Scientist: Which surface of the sulfurtransferase TusD does this minibinder cover?

Colleague: The strand at its C-terminal end and the neighbouring helices. All structures and outcomes here are model predictions, not experimental results.

Scientist: Here is the target: MARFVLSLHTPPSDHDSTQRIIKFAHACLAQGHTIDALFLYQNGIYHASTHFELASDELQIPMHWQQLADKNINLMLCVTAAEKRGLSTSQTGVFTVAGLAEFAMLASDADKWIQFK

And the starting binder, our first incumbent: DIALLLAIAEVVEQSPADAGVDGVVVTDLSDPDRITMEFFRRDGTLAAIARYDARRSLFDVRYSDGSTLTVYVRDGRIADVVVRDANQ

Folding the sequences together gives this model.
Amino acid sequence: MARFVLSLHTPPSDHDSTQRIIKFAHACLAQGHTIDALFLYQNGIYHASTHFELASDELQIPMHWQQLADKNINLMLCVTAAEKRGLSTSQTGVFTVAGLAEFAMLASDADKWIQFK
Amino acid sequence: DIALLLAIAEVVEQSPADAGVDGVVVTDLSDPDRITMEFFRRDGTLAAIARYDARRSLFDVRYSDGSTLTVYVRDGRIADVVVRDANQ
């Protein structure tokens, strides 16, 4: 059993990295590991945007994030990255707005941090 | 610590010899004297490994082409970067 934290640095339009982190997260939990946080960084913050909510007319994509939230993964987004990109943080769905310091607290107790780019 | 590791990753990924890093695995997070970062390309091959040397306060980076990068750390920040060609 290992404790993981994950970060996603690429936008929803990067289907390969999106599929990789989703598949990894489900397999990780199925093997009895934990994922204490999944942190949206850089262009990854667009997974939490209102444009993502509008694209959820295509029900398949938003359900993956809801499924992970339902498994008690702390889904977070970087406030600084959102501000740099002019993205509103008032409606972020299942993602909680956080600073790098909050992610660091969770990561300091983890065995592994995997960055998906 | 996390901010430093993100900065280290950015420096490592800017190498011209390292096209297209898709993933980074950071291990031994709970032991700050033993942190290792493995940099992977899209095809799953290893592009670089960075290892923290706590006694010298630096990351020792080795690229798959044999070149190296030494990243000196002071006060939790990158202080200097020394690049060595594979021929050295």
């Amino acid at each position: 059993m290992a404790r993981f934290v994950l970060s996603l640095h690429t936008p929803p339009s990067d289907h390969d990295s999106t599929q990789r982190i989703i598949k990894f997260a489900h397999a990780c939990l199925a093997q009895g590991h934990t994922i204490d946080a999944l942190f949206l960084y850089q262009n990854g913050i667009y997974h939490a945007s209102t444009h993502f909510e509008l694209a959820s007319d295509e029900l398949q994509i938003p359900m993956h994030w809801q499924q992970l939230a339902d498994k008690n993964i702390n889904l977070m987004l970087c406030v600084t990255a959102a501000e740099k990109r002019g993205l509103s943080t008032s409606q972020t769905g299942v993602f909680t707005v956080a600073g790098l310091a909050e992610f660091a607290m969770l990561a300091s107790d983890a065995d592994k941090w995997i960055q998906f780019k | 610590d996390i901010a430093l590791l993100l900065a280290i990753a950015e420096v490592v990924e800017q190498s011209p010899a390292d096209a297209g890093v898709d993933g980074v695995v950071v291990t031994d997070l709970s032991d700050p004297d033993r942190i290792t970062m493995e940099f992977f390309r899209r095809d799953g091959t290893l592009a670089a490994i960075a290892r923290y040397d706590a006694r010298r306060s630096l990351f020792d980076v080795r690229y798959s082409d044999g070149s190296t990068l030494t990243v000196y750390v002071r006060d939790g920040r990158i202080a200097d970067v020394v690049v060595r060609d594979a021929n050295q």

True or false: I2->V with S30->R weakens the binder's predicted binding.

Colleague: False, it strengthens it, and this mutant becomes the incumbent. In the binder's first helix, V2 keeps isoleucine's contacts with target F103, A104 and W113. Loop residue S30 only grazed the target, whereas R30 hydrogen-bonds to the target's D109 backbone and forms a salt bridge with D111. That may explain the gain, though neither substitution is isolated.

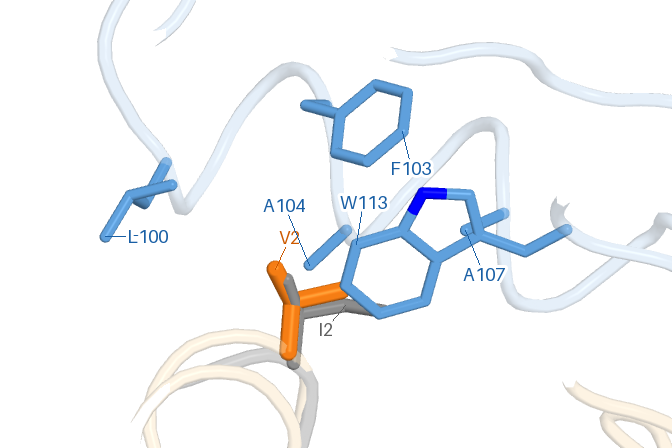
I2->V near target F103, A104 and W113, with the old side chain gray, the new orange and target residues blue. Here and below, any dashes link polar atoms that lie close in one sampled model; some don't hold up in repeat predictions, and the text doesn't count them.

Scientist: Could you check whether E10->D with Q14->E gives the target a stronger partner?

Colleague: No, an equivalent one is predicted, so the incumbent stays. Both lie in the first helix: either acid at 10 just brushes target Q42, and 14 makes no lasting contact.

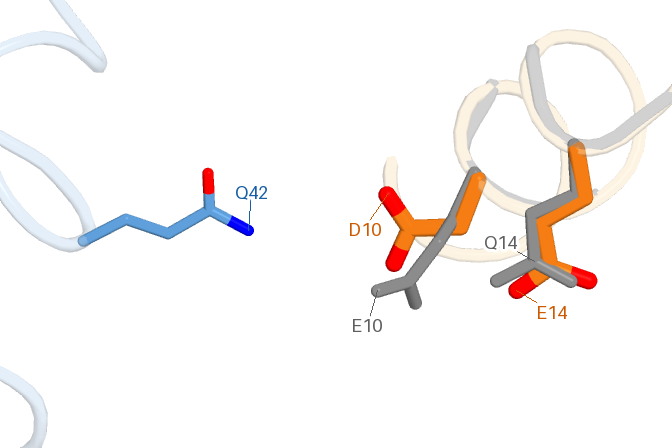
E10->D and Q14->E with target Q42.

Scientist: Does T27->M with V82->E strengthen or weaken the complex?

Colleague: It strengthens the modelled complex, and both substitutions carry forward. In the binder's first strand, T27 lay against target K112; M27 rests on W113 and Q115 and hydrogen-bonds to W113 backbone to backbone. Binder V25 now pairs likewise with Q115 and V24 meets target F116, while binder D22 loses its salt bridge to R20. The strand pairing seems to shift favorably. Position 82 has no steady contact either way.

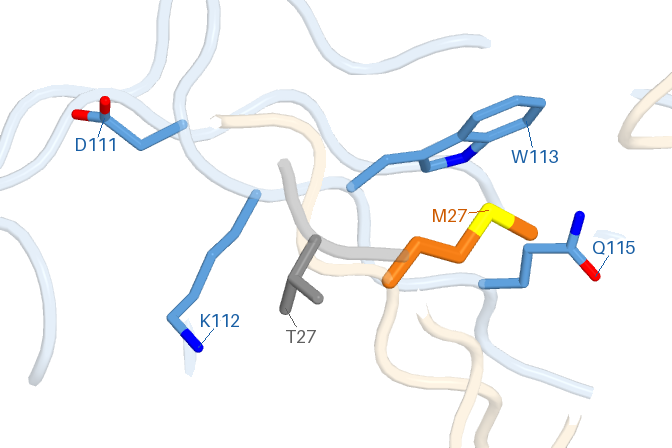
T27->M beside target K112, W113 and Q115.

Scientist: True or false: E13->S with R41->H weakens binding.

Colleague: False; predicted binding barely shifts, and the incumbent stands. Helix residue 13 trades a salt bridge with target K117 for a hydrogen bond, apparently an adequate replacement. Loop residue 41 stays off the interface.

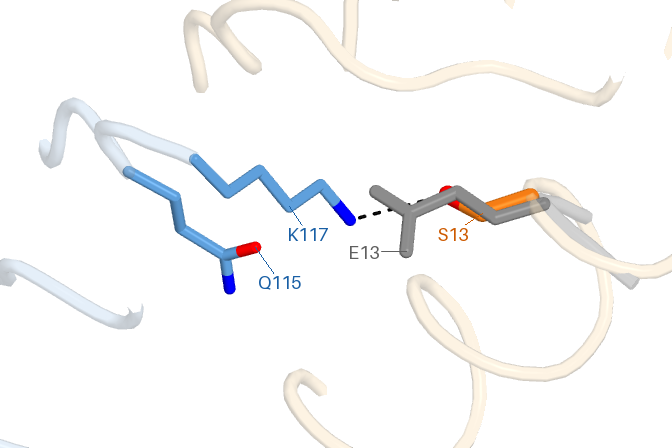
E13->S near target Q115 and K117.

Scientist: Would A3->Q with L6->I make a stronger partner?

Colleague: No, a comparable one in the predictions, so neither is kept. In the helix, I6 retains target Y41 and W113 but loses L100, which Q3 now contacts more fully than alanine did, perhaps compensating.

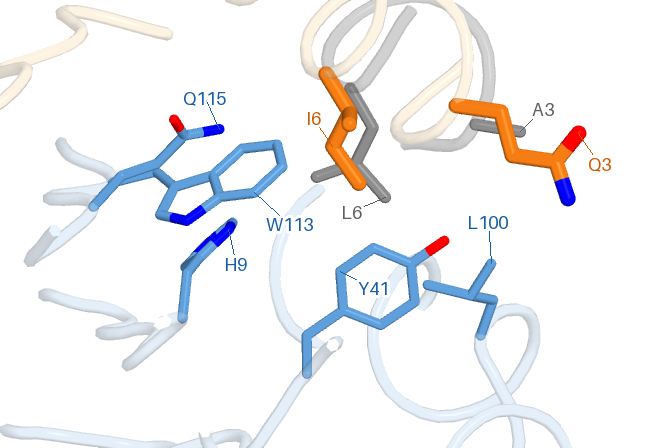
A3->Q and L6->I near target Y41, L100 and W113.

Scientist: Does L6->D with M27->H strengthen or weaken the complex?

Colleague: It weakens it greatly in the model. D6 gives up leucine's packing on target Y41, L100 and W113, a hydrophobic patch ill suited to a charge. H27 turns to target K112, and the backbone bonds to W113 and Q115 disappear. Either substitution could be responsible.

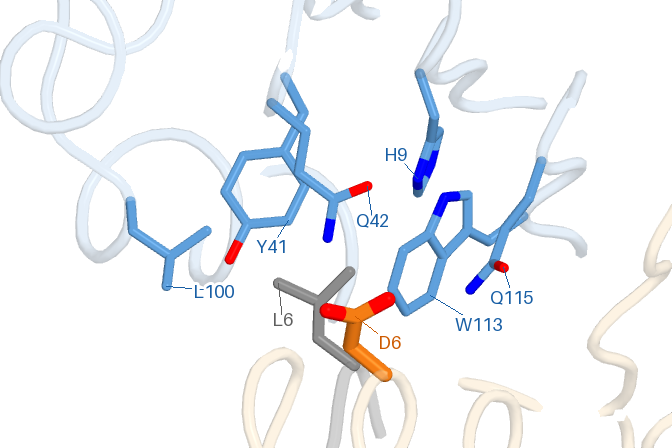
L6->D near target Y41, L100 and W113.

Scientist: True or false: V24->L with M27->V makes a weaker binder.

Colleague: False; expected binding is about level, leaving the incumbent in place. Strand residue 24 still leans on target F116. V27 loses target Q115 but keeps its packing and backbone bond with W113, which may suffice.

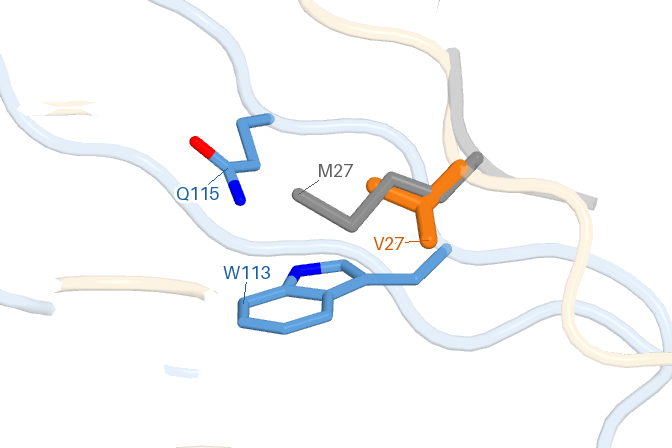
M27->V beside target W113 and Q115.

Scientist: Can you check whether A9->F with V24->L yields a stronger partner?

Colleague: No, a far weaker one is predicted. L24 again meets target F116 and was tolerated in the previous mutant, so suspicion falls on F9. Its ring presses on target Q115 and K117, which alanine only skimmed, possibly crowding the helix against them.

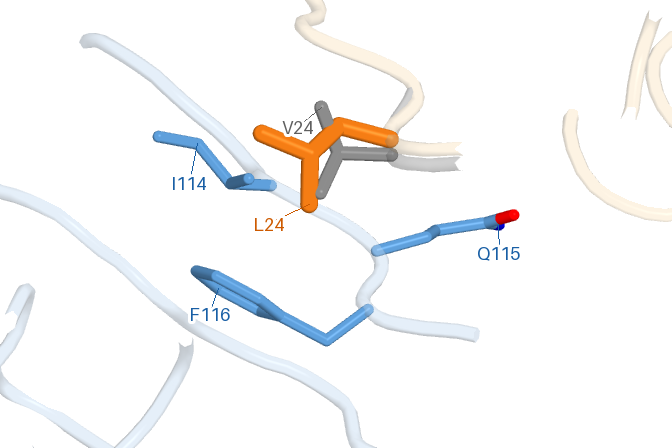
V24->L beside target I114, Q115 and F116.

Scientist: Do V25->Y and L29->M strengthen or weaken the complex?

Colleague: They weaken the computed complex sharply. Both keep their backbone bonds and add packing: Y25 on target K117, and loop residue M29 on D111, K112 and W113. Only binder M27's contact with Q115 goes, so the contacts hardly explain the drop.

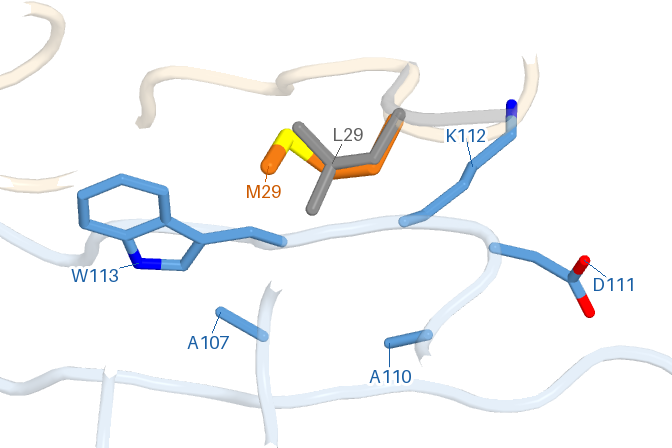
L29->M near target D111, K112 and W113.

Scientist: True or false: A9->I with M27->A weakens binding.

Colleague: False; the prediction hardly moves, and we keep the incumbent. I9, like alanine, only grazes target Q115 and K117. A27 loses its packing but retains the backbone bond to target W113, suggesting that the pairing matters more than methionine's bulk.

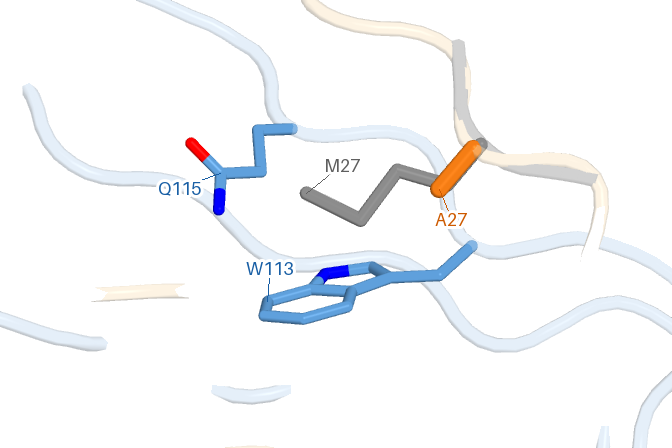
M27->A beside target W113 and Q115.

Scientist: Does the target get a stronger partner from V2->A with M27->I?

Colleague: No, an equivalent one is expected, so nothing changes. A2 loses target F103 but holds A104 and W113, while hydrophobic I27 reproduces methionine's contacts.

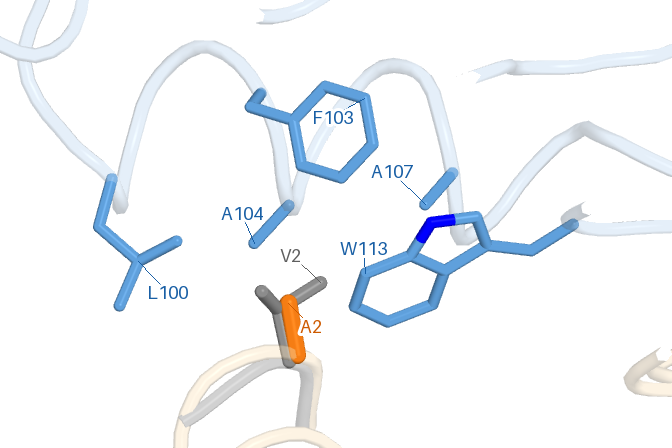
V2->A near target F103, A104 and W113.

Scientist: Will D28->T with R30->Q strengthen or weaken the complex?

Colleague: Weaken it, by prediction, and the binder docks differently. D28, in the strand, and R30 sat by target D111 and K112. Their replacements both contact target K117, with T28 hydrogen-bonding to Q115 and Q30 to R20. Removing both charges may unsettle the original placement.

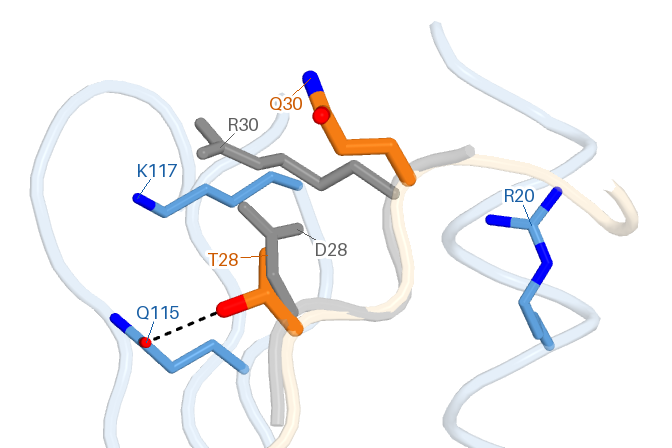
D28->T and R30->Q near target R20, Q115 and K117, with the old binder overlaid on the new pose.

Scientist: True or false: A3->T with V26->L weakens binding.

Colleague: False; modelled binding is much the same, and the incumbent remains. T3 brushes target L100 as alanine did, and strand residue 26 still offers an aliphatic side chain to target I114.

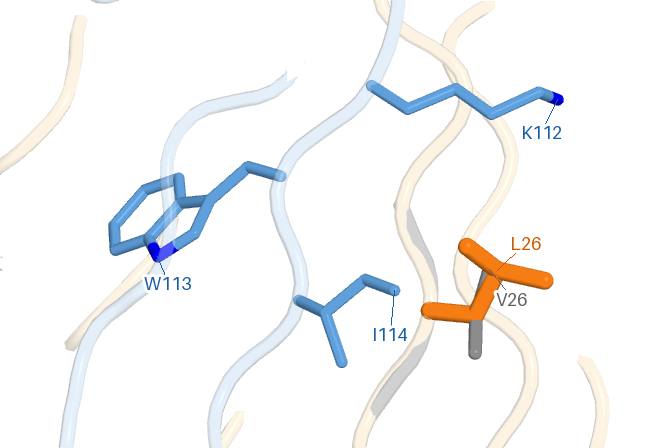
V26->L beside target K112, W113 and I114.

Scientist: Could you check whether A9->R with V25->I makes a stronger partner?

Colleague: No, a weaker one is predicted. R9 adds hydrogen bonds to target H9, Q42 and Q115, while I25 keeps its pairing and reaches K117. The added contacts don't explain the loss, though confining a charged arginine may be costly.

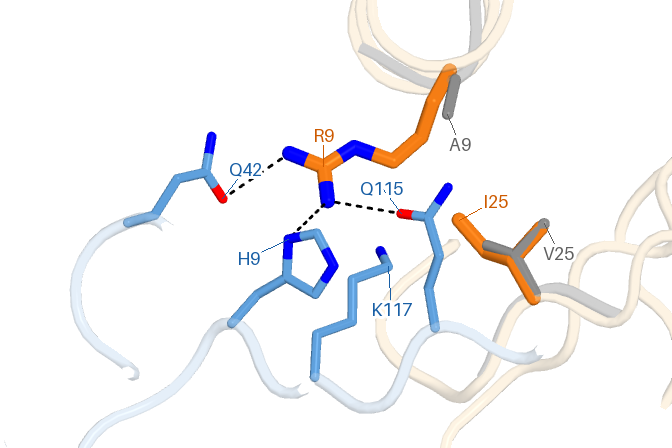
A9->R and V25->I near target H9, Q42, Q115 and K117.

Scientist: Does V25->N with R42->I strengthen or weaken the complex?

Colleague: It weakens the predicted complex. N25 adds a hydrogen bond to target Q115, but asparagine suits strands less than valine. In a binder loop, I42 forfeits arginine's salt bridges to target D14 and D16 and its bond to the K117 backbone. Both could contribute.

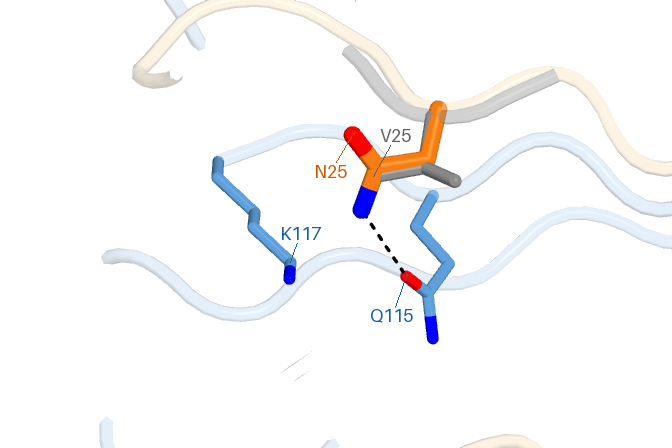
V25->N beside target Q115 and K117.

Scientist: True or false: V25->F with R30->N makes a weaker binder.

Colleague: True, far weaker in the model. F25 keeps valine's contacts with target Q115, while the shorter, neutral N30 scarcely reaches the acidic D111 that arginine rested on. That loss may matter, though the earlier mutant with a ring at 25 also fared badly.

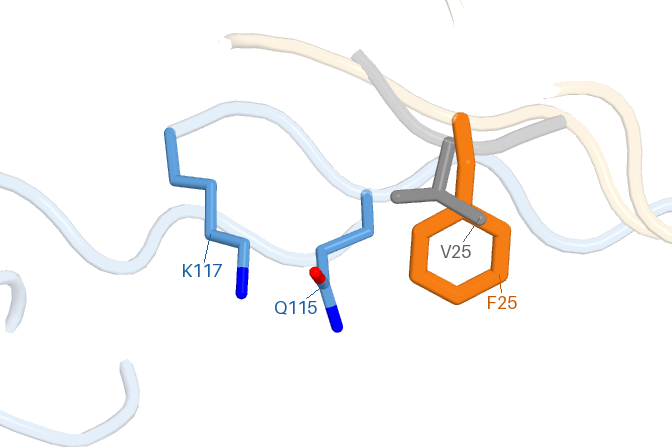
V25->F beside target Q115 and K117.

Scientist: Would A9->G with R30->Y give the target a stronger partner?

Colleague: No, a much weaker one is expected. Neither new residue holds any contact, the binder shifts, and its V24 and V25 lose target F116 and Q115. Glycine may loosen the helix, and tyrosine cannot supply arginine's charge near target D111.

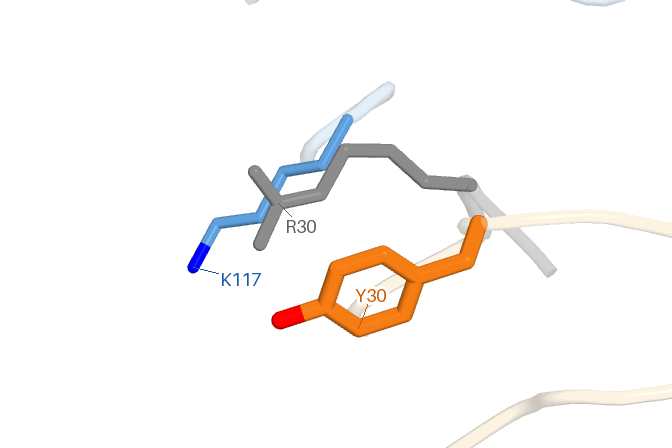
R30->Y with target K117, the old binder overlaid on the new pose.

Scientist: Which design is best overall?

Colleague: The one carrying I2->V, T27->M, S30->R and V82->E, with a confidently modelled interface and far better predicted binding than the start.

Its sequence: DVALLLAIAEVVEQSPADAGVDGVVVMDLRDPDRITMEFFRRDGTLAAIARYDARRSLFDVRYSDGSTLTVYVRDGRIADVEVRDANQ

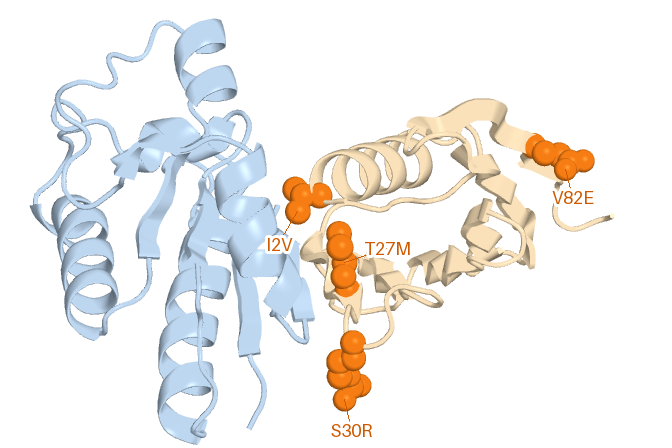
The final complex, target pale blue and binder pale orange, with side chains that differ from the start as orange spheres.

Scientist: What does this target want from a binder?

Colleague: The predictions favor a strand paired with the target's own, through backbone bonds from binder 25, 27 and 29 to Q115, W113 and D111. Keep valine at 25, since every replacement lost ground, though always alongside another substitution. Aliphatic residues suit 24 and 26, facing target F116 and I114, and 27 accepts methionine, isoleucine, valine or alanine.

On the helix, they favor hydrophobic residues at 2, 5 and 6 around target W113, alanine or isoleucine at 9, and a hydrogen-bonding partner for target K117 at 13. Arginines at binder 30 and 42 suit the target's acidic D111 and D14/D16, respectively.

Paired substitutions leave blame uncertain, but the predictions argue against removing those arginines, or placing aspartate at 6, histidine at 27, rings at 9 or 25, or glycine or arginine at 9.